# Nanobody design against a Robbsia response regulator

The target was a response regulator transcription factor from Robbsia.

Target sequence: MTCRVIVADDHPFFLSGVEHVCATMPNIDIIGTATSCDELMACLKTQEENSQSPCDVLVTDFSMPGSRQQDGLRLLSTLRRQHPSMRIIVLTM

Starting nanobody (VHH), numbered sequentially along the chain: QVQLQESGGGLVQAGGSLRLSCAASGSITSLLGIDWDRQAPGKQRELVATIYASGGTYYADSVKGRFTISRDNAKNTVYLQMNSLKPEDTAVYYCNALRLEPNGELMSYWGQGTQVTVSS

All structures and binding effects described here were predicted, and none was measured.

## 1. S54N

In the binder's CDR2, S54 only grazed target Q70. After S54N, the binder was predicted to hold the target more tightly than the starting design did. The asparagine lightly touched target Q69, Q70 and L73, so its longer reach may have helped. The substitution was kept.

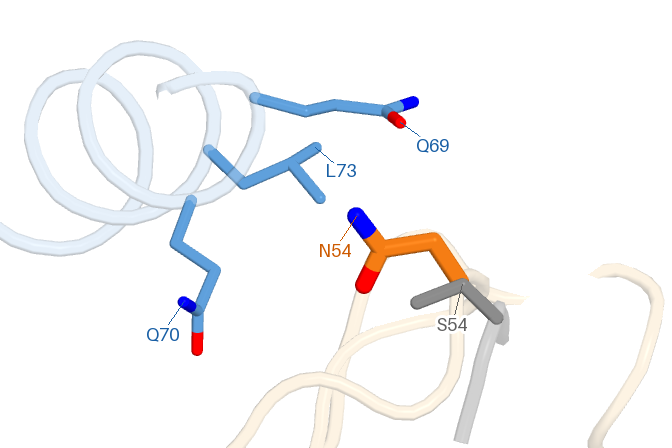
S54N, with the old side chain in gray, the new one in orange and target Q69, Q70 and L73 in blue. Dashes in these pictures mark polar contacts in a single prediction; only those that persist from model to model count as bonds in the text.

## 2. L100Y/N103T/G104R

In CDR3, L100 rested against target V90, G104 paired backbones with the same valine, and N103 had no lasting contact. Applied to the best design so far, L100Y/N103T/G104R favored predicted binding and was carried forward.

Y100 hydrogen-bonded to the backbone of target V90 and lay against V90 and M93. R104 kept the pairing, touched target L91 and hydrogen-bonded to its backbone, while binder T103 stayed free. Fuller coverage of the target's strand and adjoining loop probably helped, though the substitutions were not tested separately.

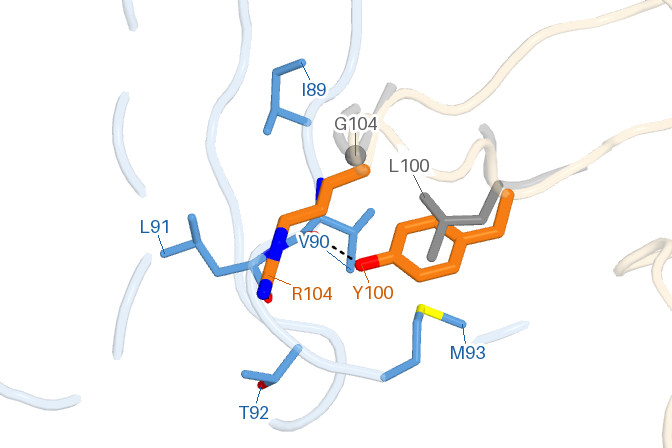
G104R and L100Y beside target I89, V90, L91, T92 and M93.

## 3. Y100S

Binder Y100 covered target V90 and M93 and hydrogen-bonded to the V90 backbone. With Y100S, the computed result was a large loss of binding. Serine only brushed target M93, apparently too short to supply either the bond or the nonpolar cover. Tyrosine stayed.

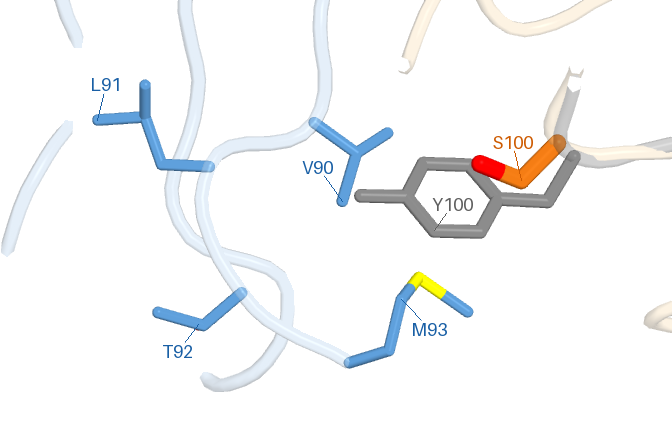
Y100S beside target V90, L91, T92 and M93.

## 4. G33S/S108D

G33 in CDR1 had no stable partner, and S108 in CDR3 skimmed target R80. After G33S/S108D, the modelled binder held on more tightly than the best design so far, and both were adopted. D108 formed a salt bridge with target R80, while S33 just reached target S77. The charge pair seemed the likelier cause, but was never isolated.

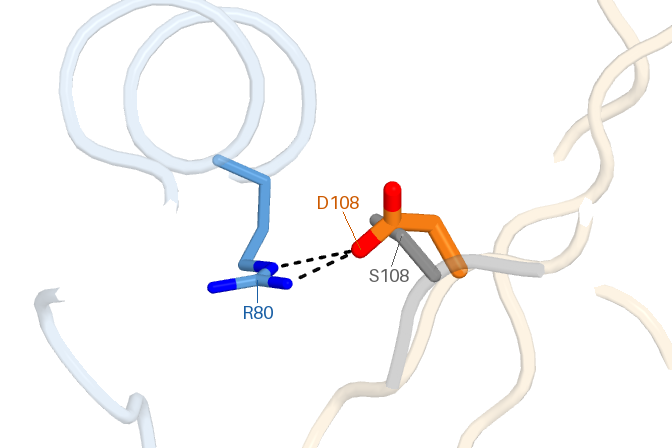
S108D beside target R80.

## 5. L98V

L98 in CDR3 sat against S77 and R80 on the target helix. Applied to the best design so far, L98V disfavored predicted binding and was dropped. Valine made no lasting target contact, suggesting that the shorter side chain could not span the gap.

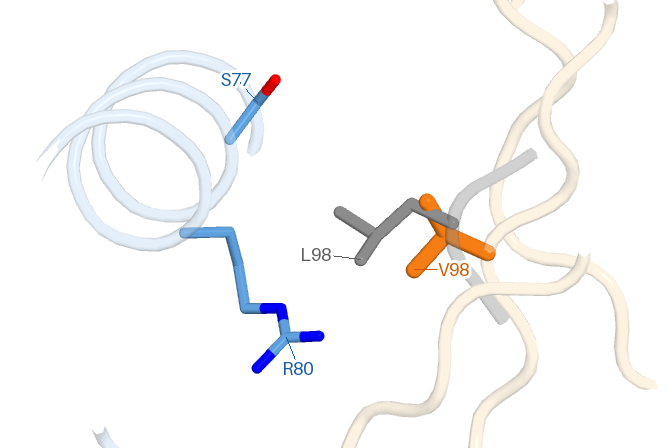
L98V beside target S77 and R80.

## 6. N54L/L106D

Binder N54 grazed target Q69 and Q70. L106 in CDR3 nestled among target L76, R80, I88 and V90 and paired backbones with I88. N54L/L106D brought a large predicted loss of binding and was discarded.

The variant could not be placed reliably on the target, leaving its contacts unknown. Burying aspartate in a mostly nonpolar pocket was a plausible cause, although N54L may have contributed.

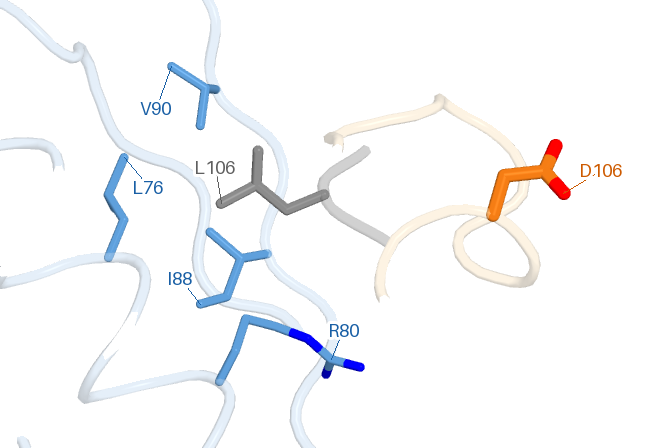
L106D, laid onto the earlier design's pose, among target L76, R80, I88 and V90.

## 7. Y52T/R104I

Y52 in CDR2 leaned on target L73 and R74, and binder R104 hydrogen-bonded to the target backbone at V90 and L91. After Y52T/R104I, the binder was expected to hold on far more loosely than the best design so far, so neither was kept.

T52 scarcely reached target L73. I104 still paired with target V90 and touched I89, but lost the L91 bond, and binder Y100 lost its backbone bond too. Removing the aromatic ring or placing a β-branched residue at 104 could each have been responsible.

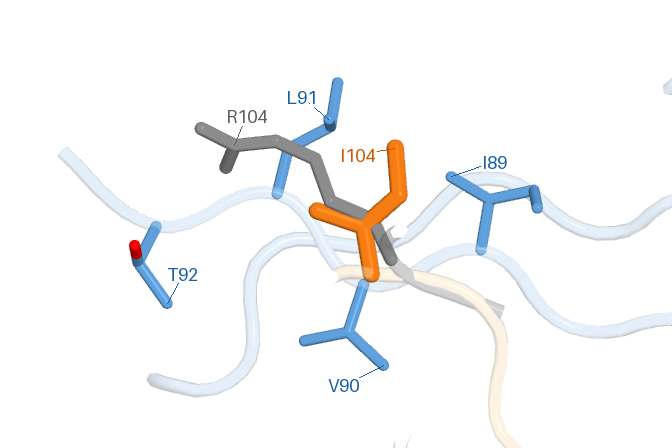
R104I beside target I89, V90, L91 and T92.

## 8. Y100W

Binder Y100 lay over target V90 and M93, bonded to the V90 backbone. Applied to the best design so far, Y100W was roughly binding-neutral in the prediction, and tyrosine was retained. Tryptophan preserved these interactions and also touched target T92. Together with the serine result, this suggested that the site suited a large aromatic hydrogen-bond donor.

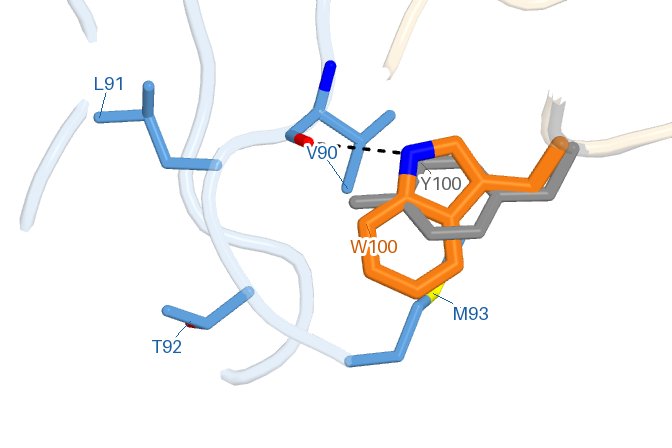
Y100W beside target V90, L91, T92 and M93.

## 9. R104M

Binder R104 paired backbones with target V90 and bonded to the L91 backbone through its side chain. With R104M, the result was essentially no change in predicted binding, so arginine stayed. Methionine kept the pairing and rested against target L91. Arginine's charge and side-chain bond therefore appeared replaceable.

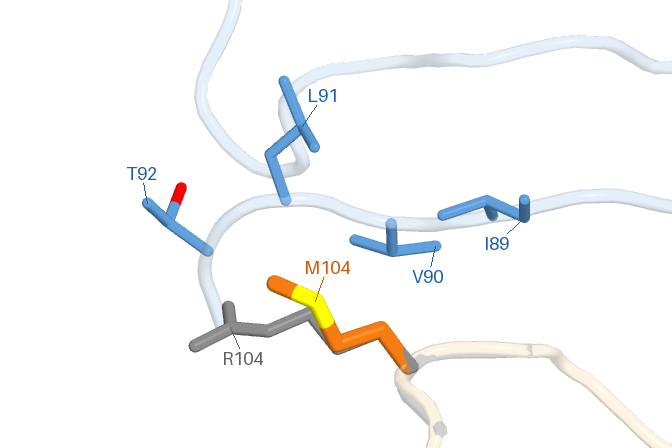
R104M beside target I89, V90, L91 and T92.

## 10. L32E/Y52W/Y58H

L32 in CDR1 contacted target L73 and M93. In CDR2, Y52 lay against target L73 and R74, and Y58 grazed that arginine. After L32E/Y52W/Y58H, the predicted hold was looser than that of the best design so far, and the variant was set aside.

W52 added contact with target Q70 and H58 settled against target R74, but E32 lost target M93. A carboxylate beside nonpolar residues may have outweighed the added contacts, though the effects could not be separated.

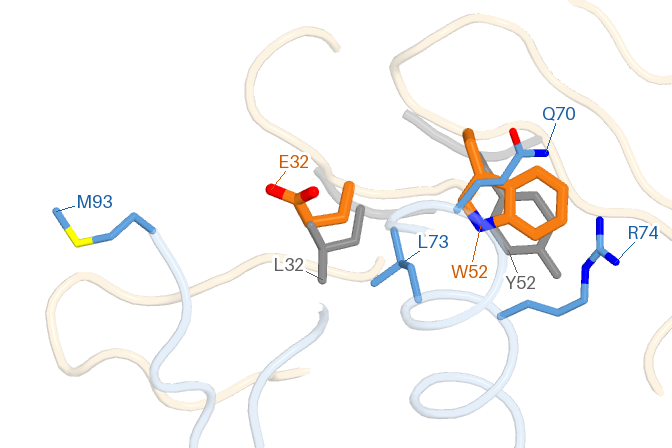
Y52W and L32E beside target Q70, L73, R74 and M93.

## 11. S33P

Binder S33 made only light contact with target S77. Applied to the best design so far, S33P strongly disfavored computed binding and was rejected. Proline brushed target L73 instead, binder Y52 shifted from target R74 to Q70, and binder L106 left target R80. These modest shifts did not clearly explain so large a loss. Proline may have strained the CDR1 backbone.

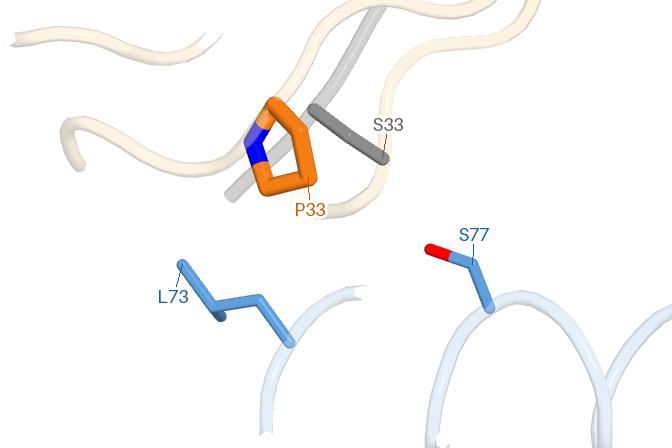
S33P beside target L73 and S77.

## 12. Y58W/L98Y

Binder Y58 skimmed target R74, and binder L98 pressed against target S77 and R80. Taking on Y58W/L98Y produced a predicted loss of binding, so neither was retained.

W58 lay against target R74, and Y98 kept leucine's contacts while adding a hydrogen bond to target R81. However, binder L32 lost target M93, Y52 lost target R74, and Y100 lost its backbone bond. The bulkier rings may have nudged the binder out of position.

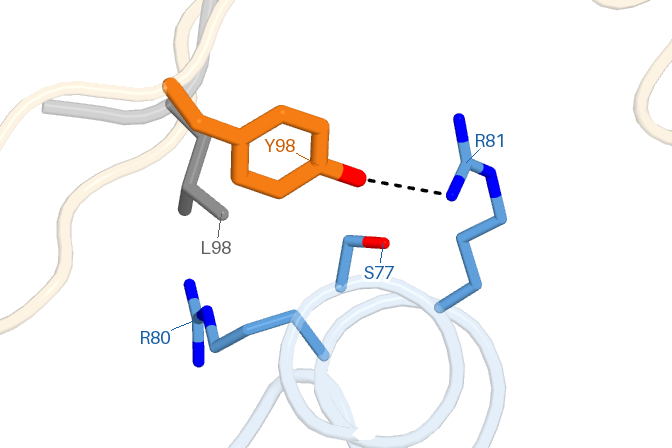
L98Y beside target S77, R80 and R81.

## 13. L32V/G56Q

Binder L32 bridged target L73 and M93, and G56 in CDR2 just reached target Q70. After L32V/G56Q, the modelled binder held on far more loosely than the best design so far, and the pair was dropped.

V32 kept target L73 but lost M93, while Q56 grazed target R74. Binder Y100 also lost target M93. Uncovering that methionine was a plausible cause, but a cost from G56Q could not be excluded.

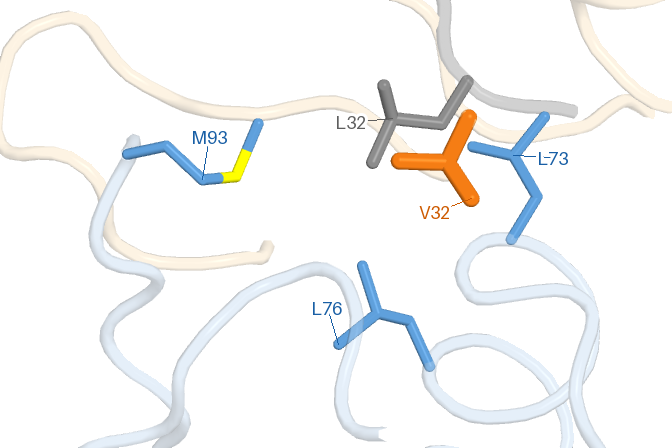
L32V beside target L73, L76 and M93.

## 14. T57D

T57 in CDR2 lightly touched target Q70 and R74. Applied to the best design so far, T57D was predicted to be about binding-neutral and was not adopted. Aspartate found no steady partner, even in target R74, suggesting that this position was peripheral.

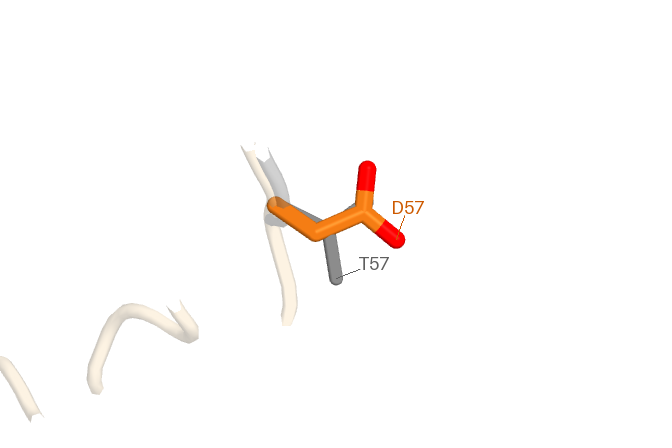
T57D, with no target residue close enough to be drawn.

## 15. Y58L/N96T

Binder Y58 brushed target R74, and N96 in CDR3 brushed target R81. With Y58L/N96T, expected binding was essentially unchanged, and the earlier residues stayed. L58 still grazed target R74, while T96 had no lasting contact. Neither original side chain seemed to contribute much.

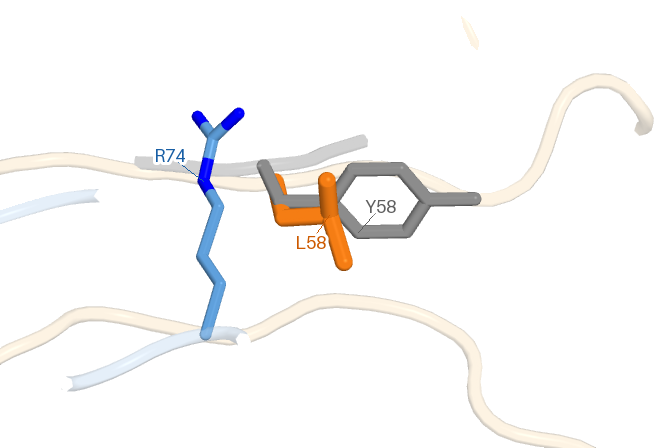
Y58L beside target R74.

## 16. G56S

Binder G56 had marginal contact with target Q70. After G56S, the binder was predicted to hold on about as tightly as the best design so far, and glycine remained. Serine sat more closely against target Q70, but probably buried too little surface to matter.

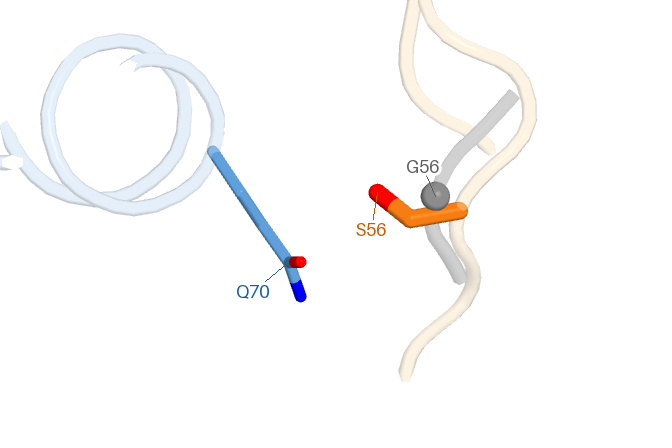
G56S beside target Q70.

## The best design and what the predictions favored

Variant 4 was the best overall. It carried G33S/S54N/L100Y/N103T/G104R/S108D, had a confidently modelled interface, and was predicted to bind far better than the starting design.

Final sequence: QVQLQESGGGLVQAGGSLRLSCAASGSITSLLSIDWDRQAPGKQRELVATIYANGGTYYADSVKGRFTISRDNAKNTVYLQMNSLKPEDTAVYYCNALRYEPTRELMDYWGQGTQVTVSS

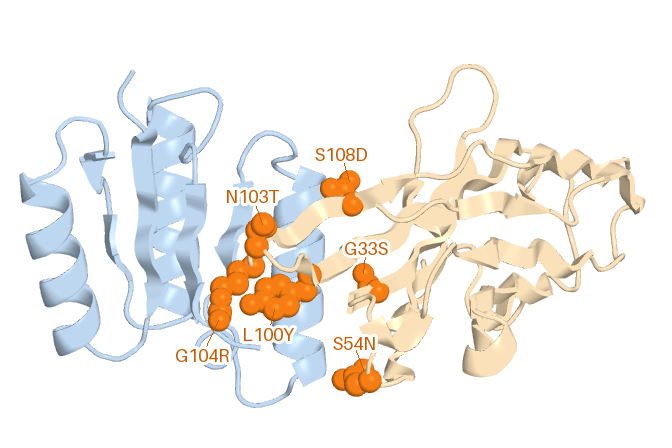
The final complex, with the target in pale blue, the binder in pale orange and side chains that differ from the start as orange spheres.

Along the target's strand and loop, the predictions favored an aromatic hydrogen-bond donor at binder position 100 and backbone pairing through 104 and 106. Arginine or methionine served at 104, while leucine at 106 filled the mostly nonpolar pocket. Against the helix, they favored binder L98 and, on evidence from combined substitutions only, L32 and Y52.

Acidic binder residues met the target's arginines: D35 and D37 paired with target R81, E105 with target R87, and D108 with target R80, though none was tested alone.

The predictions argued against shortening binder positions 98 or 100 and against proline at 33. Less certainly, they disfavored acidic residues at 32 or 106, smaller ones at 32 or 52, and a bulky ring at 98. The substitutions tried at 56–58 offered no predicted gain.